# Swapping nanobody side chains against a RelE/ParE family toxin

The starting design was a 118-residue nanobody with no reliably predicted way of sitting on its target, a type II toxin-antitoxin system RelE/ParE family toxin.

Target: MVWKSKNVRIIFKDDAKISYKRLNAIVKDQKSKNTNKSFEISLLNSIEQKISILKTNPFYGDNISKKIIPEKYDVSNLWRMEITGYWRMLYAIEGTDIEIICFILDILDHDSYNKIFRYRKR

Starting nanobody: QVQLQESGGGLVQAGGSLRLSCAASGTTSRITNTGWYRQAPGKERELVAGITILDITLYADSVKSRFTISRDNAKNTVYLQMNSLKPEDTAVYYCAAETGGPDYEEYWGQGTQVTVSS

In silico complex, binder last:
């Protein structure tokens, strides 16, 4: 069953926006030099695949308990998707009955993710 | 495993009201959204209304303003209040729930008949 939504928008915020732009620039440069296989290409492809999933099912990710949401994100809900290489994509959902917005808040490697969440749980 | 049990269906005259209930039991903590679907004889099953754990709702255009979906977390129950019923609303109504995460699962109830007579 796929939750049908009339409008799902994906917005990259703050740190995620910077990370996404930087990754796209790296991949563009690699492809201009005939590099067609790299971790950065795999990572970008994985992110795009997960974005495509979110457009049809915003609740696909793992719901992070409200009690352990890091304060830096300043949100009332947080979701996590695993992407290639043990990276994590963090997002929050806002919306009405006619529009859903997925705010991509952070794109983190394994170590950065564990550091952020370890400090939050204290 | 999650079990869904619908109730509240039946026979009602046009213009009347019914309230359907979908009680969830089992390991319900992973459910992220619940929806009502209906299927009339000879037709494809269609989404009627849905609600998420964030109380974001969705309605089919054919039922907007007449039907209201709501959730009672304490009872693990989702309701569909159906007002101003029409003969066209006659169908078997199914409750369905989805889980989040990479281990996506769907759960379906057995259905409850709603019949609207003129």
């Amino acid at each position: 069953m796929v939750w049908k939504s009339k409008n799902v928008r994906i917005i990259f915020k703050d740190d995620a926006k910077i990370s996404y732009k930087r990754l796209n620039a790296i991949v563009k440069d690699q492809k201009s030099k005939n590099t067609n296989k790299s971790f950065e290409i795999s990572l970008l492809n994985s992110i795009e695949q997960k974005i495509s999933i979110l457009k049809t099912n915003p609740f696909y990710g793992d719901n992070i308990s409200k009690k352990i949401i890091p304060e830096k994100y300043d949100v009332s809900n947080l979701w996590r998707m695993e992407i290639t290489g043990y990276w994590r994509m963090l997002y929050a959902i806002e919306g009405t009955d006619i529009e859903i917005i997925c705010f991509i808040l952070d794109i983190l490697d394994h170590d950065s993710y564990n550091k952020i969440f370890r400090y939050r749980k204290r | 495993q999650v079990q869904l049990q619908e109730s509240g269906g039946g026979l009602v005259q046009a213009g009347g009201s019914l309230r359907l209930s979908c009680a969830a039991s089992g390991t319900t903590s992973r459910i992220t959204n619940t929806g009502w679907y209906r299927q009339a004889p000879g037709k494809e099953r269609e989404l009627v209304a849905g609600i998420t754990i964030l109380d974001i709702t969705l309605y089919a255009d054919s039922v907007k303003s007449r039907f209201t979906i709501s959730r009672d977390n304490a009872k693990n129950t989702v309701y569909l209040q159906m007002n101003s019923l029409k003969p066209e609303d006659t169908a078997v109504y199914y409750c369905a729930a989805e889980t989040g995460g990479p281990d996506y699962e769907e759960y379906w109830g057995q259905g409850t008949q709603v019949t609207v007579s003129s």

All structures and binding effects here are computed and would need confirming by experiment. Numbering runs sequentially along each chain. Every swap was in the nanobody, and each design was compared with the template, meaning the best design up to then.

## Gly101→Phe

Predicted binding was much stronger with this CDR3 swap, which gave the new template. The nanobody now had a defined pose, with Phe101 against target Asp62. Replacing flexible glycine with a ring may have both steadied the loop and added contact surface.

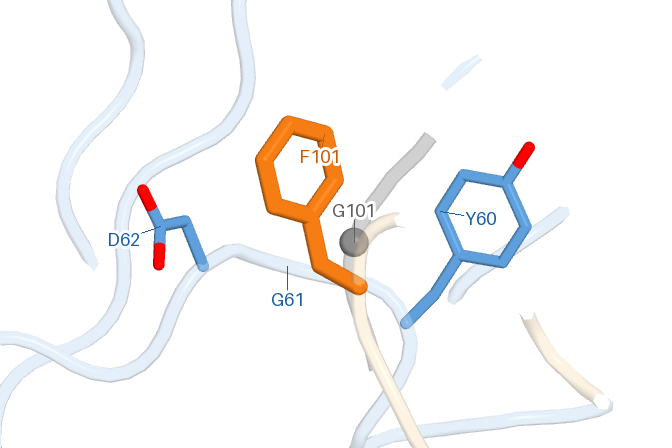
Gly101→Phe near target Tyr60, Gly61 and Asp62, with the old side chain gray, the new one orange and target residues blue. Only one of the repeated predictions is pictured each time, with dashes for its possible hydrogen bonds; the text follows the consensus of the predictions, so the two can differ.

## Gly50→Tyr

The modelled interaction got far weaker. Gly50, in CDR2, had made no lasting target contact, whereas Tyr50 met the toxin's Ser112 and Lys115 in a different pose. The previous arrangement probably had no room for a ring here.

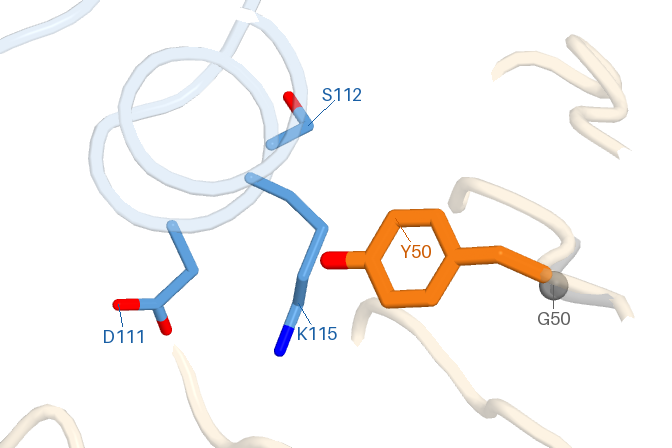
Gly50→Tyr near target Asp111, Ser112 and Lys115, with the old binder overlaid on the new pose.

## Thr34→Val

This CDR1 swap weakened predicted binding sharply and left no dependable pose. Thr34 had not consistently touched the toxin, so contacts don't explain the loss. Valine is similar in shape but lacks the hydroxyl, which may have supported the nanobody's own structure.

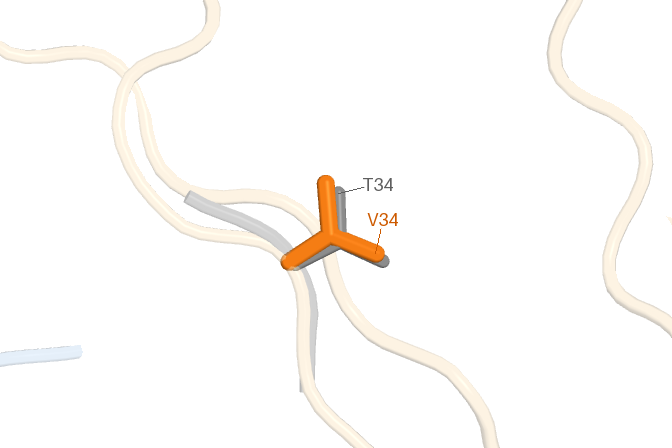
Thr34→Val overlaid on the earlier pose, with no target residue near enough to draw.

## Leu54→Arg

Arginine at this CDR2 position made the modelled interaction much weaker. Leu54 had nestled against target Phe59, Asn77 and Ile93, while the variant found no settled pose. A long, charged side chain likely suited that largely hydrophobic patch poorly.

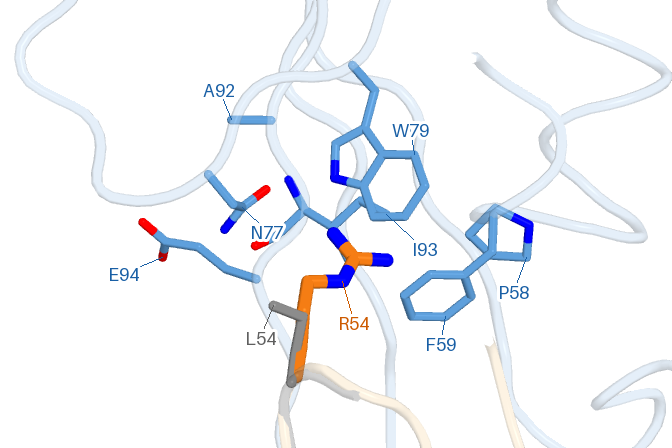
Leu54→Arg overlaid on the earlier pose, near target Phe59, Asn77 and Ile93.

## Gly50→Tyr/Leu54→Ile

Together, these swaps gave far weaker predicted binding. In a different pose, Tyr50 hydrogen-bonded to and leaned on target Lys28, while Ile54 left leucine's patch for target Phe12 and Tyr20. Tyr50 alone had already displaced the nanobody, so this said little about Ile54.

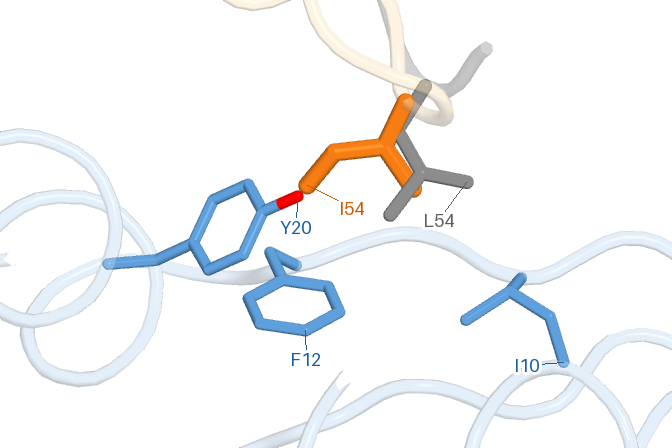
Leu54→Ile near target Ile10, Phe12 and Tyr20, with the old binder overlaid on the new pose.

## Ile56→Phe

Predicted binding stayed about the same, and the template kept Ile56. This CDR2 residue had touched target Lys6, Gly95 and Ile100, whereas the ring lay along the strand at Ile93, Glu94 and Gly95. It apparently traded one set of contacts for a comparable one.

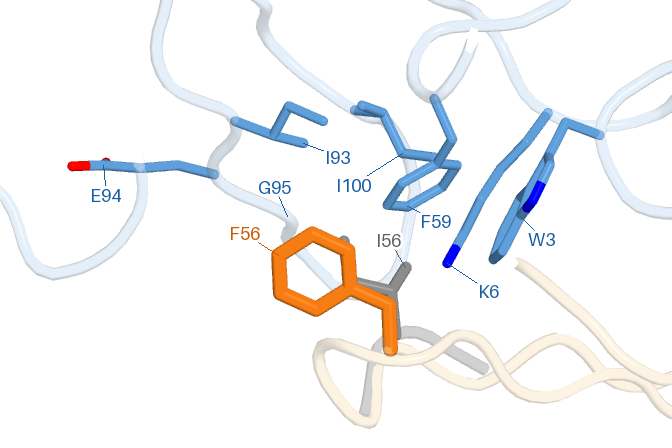
Ile56→Phe near target Lys6, Ile93, Glu94, Gly95 and Ile100.

## Gly50→Arg

The modelled interaction weakened greatly. Glycine had no steady partner here, but arginine left the whole pose uncertain. Since both an aromatic and a charged replacement had fared badly, size seemed the likely problem, though glycine's backbone freedom could also have mattered.

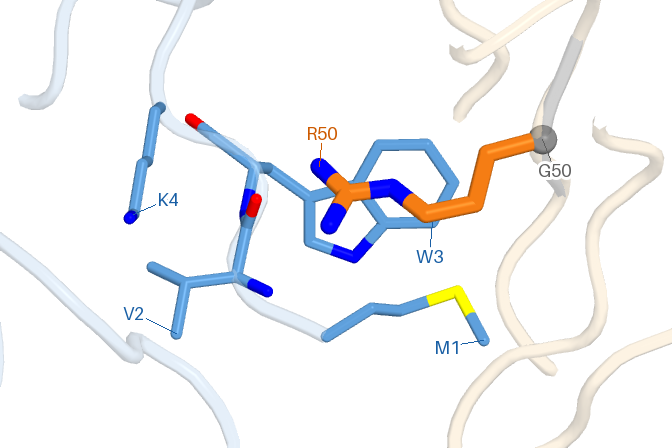
Gly50→Arg overlaid on the earlier pose, near target Met1, Val2, Trp3 and Lys4.

## Asn33→Phe

This CDR1 swap made predicted binding much stronger and was carried forward. Asn33 had touched only target Trp3, while Phe33 covered both Trp3 and Lys4. An aromatic face plausibly suited tryptophan's ring and lysine's hydrocarbon stem better than a small amide did.

The pose also shifted. Nanobody Leu58 reached target Lys4, and nanobody Glu98 formed a salt bridge with that lysine. In exchange, nanobody Tyr37 and Glu98 left target Met1, and nanobody Thr57 lost a backbone hydrogen bond to target Lys6.

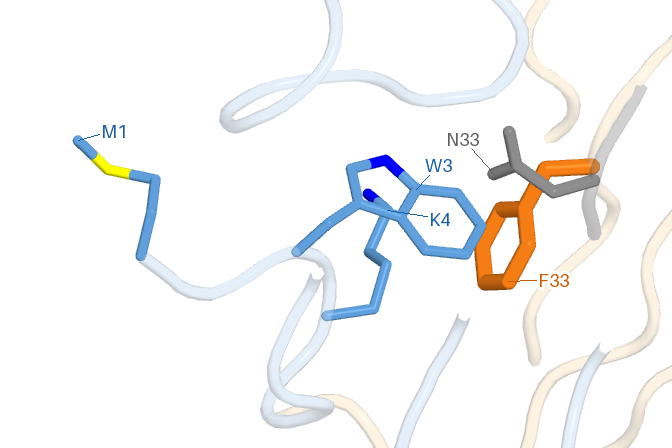
Asn33→Phe near target Met1, Trp3 and Lys4.

## Leu58→Trp

With tryptophan at this CDR2 position, the modelled interaction got weaker. Leu58 had rested against target Lys4 and Lys6. Trp58 rested on Ser5 and Lys6 and hydrogen-bonded to the Lys4 backbone, while nanobody Thr57 regained its bond to Lys6. Leucine's fit against Lys4 may have been worth more than those added bonds.

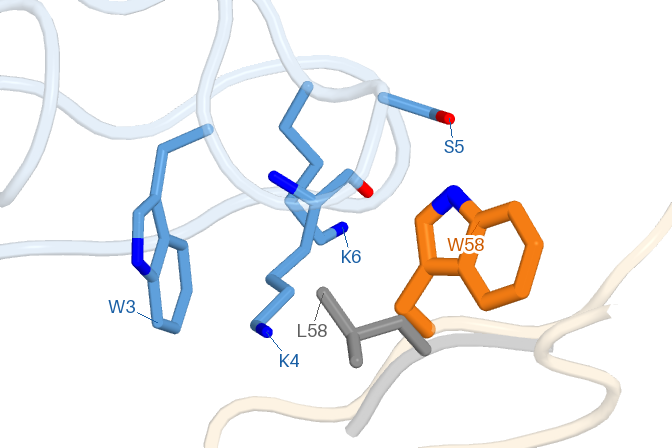
Leu58→Trp near target Trp3, Lys4, Ser5 and Lys6.

## Thr52→Tyr

Predicted binding became far weaker. Thr52, in CDR2, had sat against target Trp3 and Phe59. Tyr52 ended up in another pose, touching target Ile11 and Lys13 and hydrogen-bonding to Lys17. The ring was probably too large for threonine's spot.

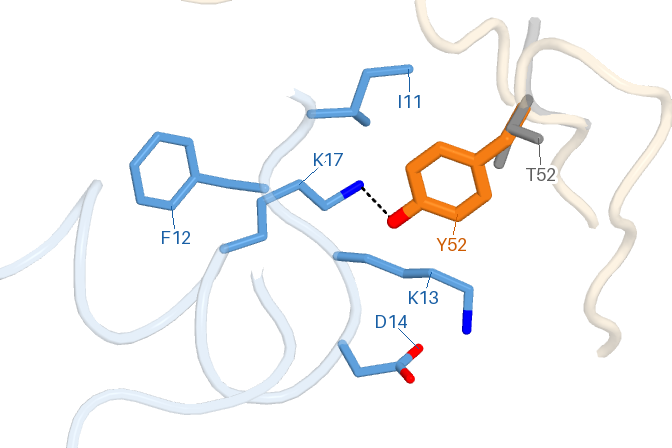
Thr52→Tyr near target Ile11, Lys13 and Lys17, with the old binder overlaid on the new pose.

## Phe33→Leu

Leucine here weakened the modelled interaction. It kept target Trp3 but missed Lys4, which also lost its contact with nanobody Leu58 and its salt bridge with Glu98. Nanobody Tyr37 and Glu106 met target Met1, and the Thr57 bond to target Lys6 returned. This resembled the Asn33 arrangement, suggesting that hydrophobicity alone could not replace the ring.

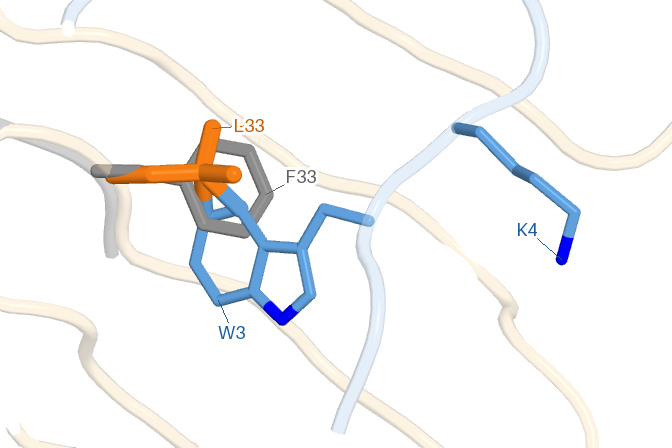
Phe33→Leu near target Trp3 and Lys4.

## Phe33→Gln/Tyr104→Gln

The pair produced much weaker predicted binding. Gln33 touched target Val2 and Trp3 instead of Trp3 and Lys4. In CDR3, Tyr104 had lain against target Tyr60 and hydrogen-bonded to its backbone, and Gln104 did neither. Both glutamines bonded to target Asn57.

As the pose shifted, nanobody Leu58 and Glu98 lost target Lys4, while Glu98 and Tyr37 engaged target Met1. The new polar contacts apparently could not replace two rings, though each swap's share was unclear.

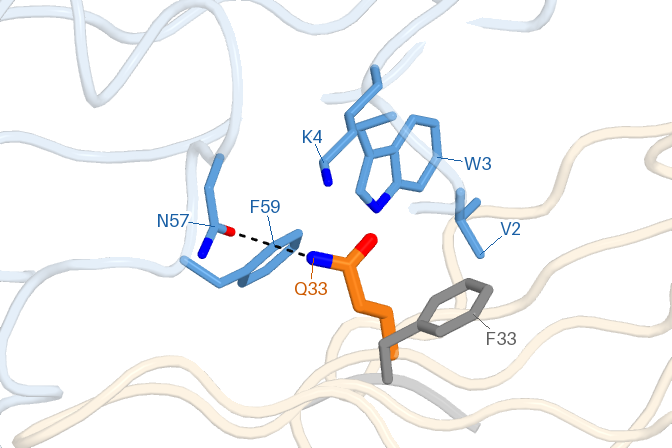
Phe33→Gln near target Val2, Trp3, Lys4 and Asn57.

## Leu54→Ile/Glu105→Arg

The modelled interaction got stronger, and both swaps entered the template. Ile54 kept leucine's target partners, Phe59, Asn77 and Ile93. At CDR3 position 105, neither glutamate nor arginine held a steady contact. The contacts therefore don't explain the gain. A better fit or the charge reversal could have contributed, but neither swap was tested alone.

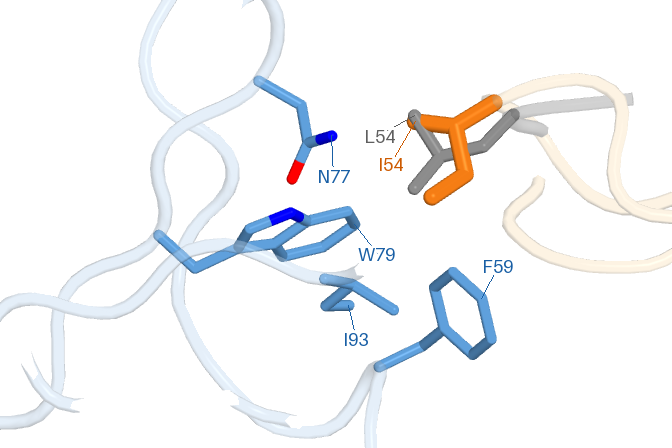
Leu54→Ile near target Phe59, Asn77, Trp79 and Ile93.

## Ile53→Leu

This CDR2 swap left predicted binding essentially unchanged and was not kept. Leu53 retained isoleucine's contact with target Trp79 but exchanged Phe59 for Asn63. Either aliphatic shape seemed able to cover the tryptophan.

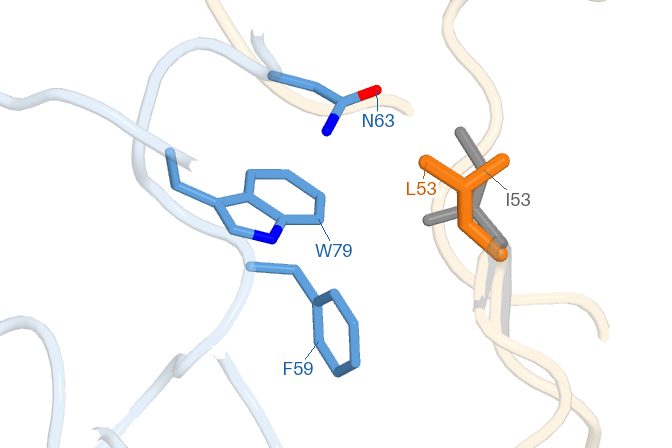
Ile53→Leu near target Phe59, Asn63 and Trp79.

## Thr57→Val

The modelled interaction hardly changed, so Thr57 stayed in CDR2. Both side chains only grazed target Lys6, suggesting that the hydroxyl contributed little.

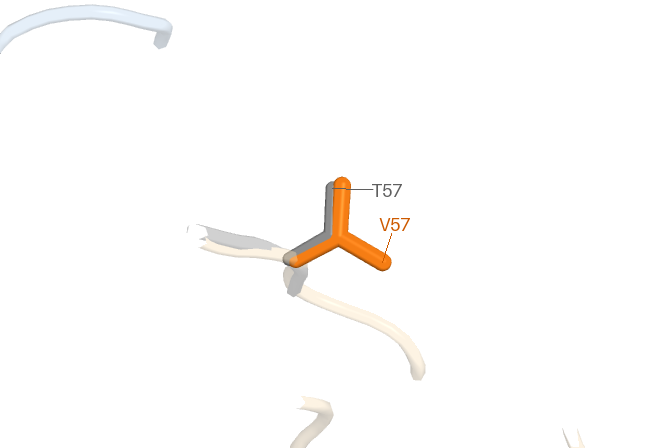
Thr57→Val, with no target residue near enough to draw.

## Thr52→Leu

Predicted binding came out much weaker. Leu52 touched the same target residues as threonine, Trp3 and Phe59, so the contacts alone don't explain it. Tyrosine had also fared badly here, which suggested a need for threonine's compact, branched shape or its particular hydroxyl.

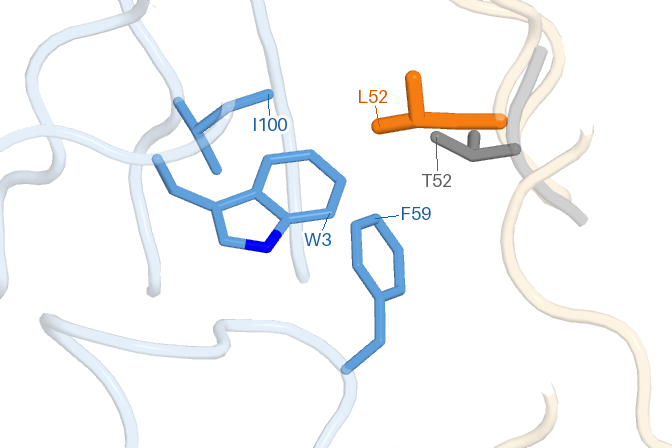
Thr52→Leu near target Trp3, Phe59 and Ile100.

## The resulting design

The best design carried Asn33→Phe/Leu54→Ile/Gly101→Phe/Glu105→Arg. Its predicted binding was far stronger than the start's, with a confidently modelled interface.

Final nanobody: QVQLQESGGGLVQAGGSLRLSCAASGTTSRITFTGWYRQAPGKERELVAGITIIDITLYADSVKSRFTISRDNAKNTVYLQMNSLKPEDTAVYYCAAETGFPDYREYWGQGTQVTVSS

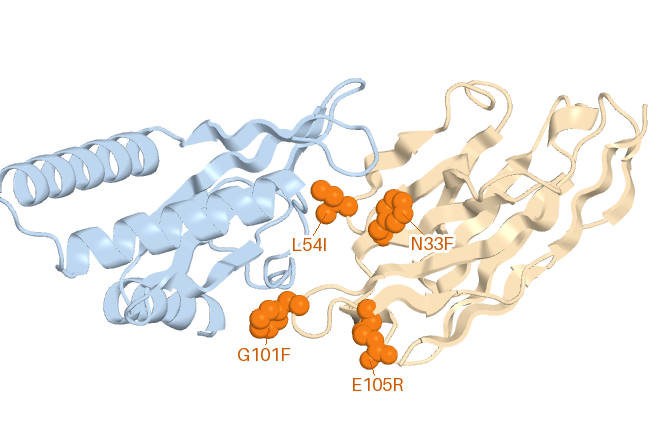
The whole final complex, with the target pale blue, the binder pale orange and side chains that differ from the start as orange spheres.

## What this target wants

The predictions favored aromatic and aliphatic packing on three areas. At the toxin's N-terminus, nanobody Phe33 covered Trp3 and Lys4, Leu58 lay against both lysines, Lys4 and Lys6, and Glu98 supplied the salt bridge to Lys4. Around target Phe59, the nanobody used compact Thr32 and Thr52 alongside aliphatic Ile53 and Ile54, reaching target Trp79 and Ile93 as well. On the toxin's Tyr60 to Asp62 loop, it placed the rings of Phe101 and Tyr104, although Tyr104 was never tested alone.

Nanobody positions 53, 56 and 57 tolerated the swaps tried. The predictions argued against bulk at 50, 52 and 58, arginine at 54, and giving up Phe33 or Thr34. Extra hydrogen bonds did not rescue designs that lost the favored packing or pose.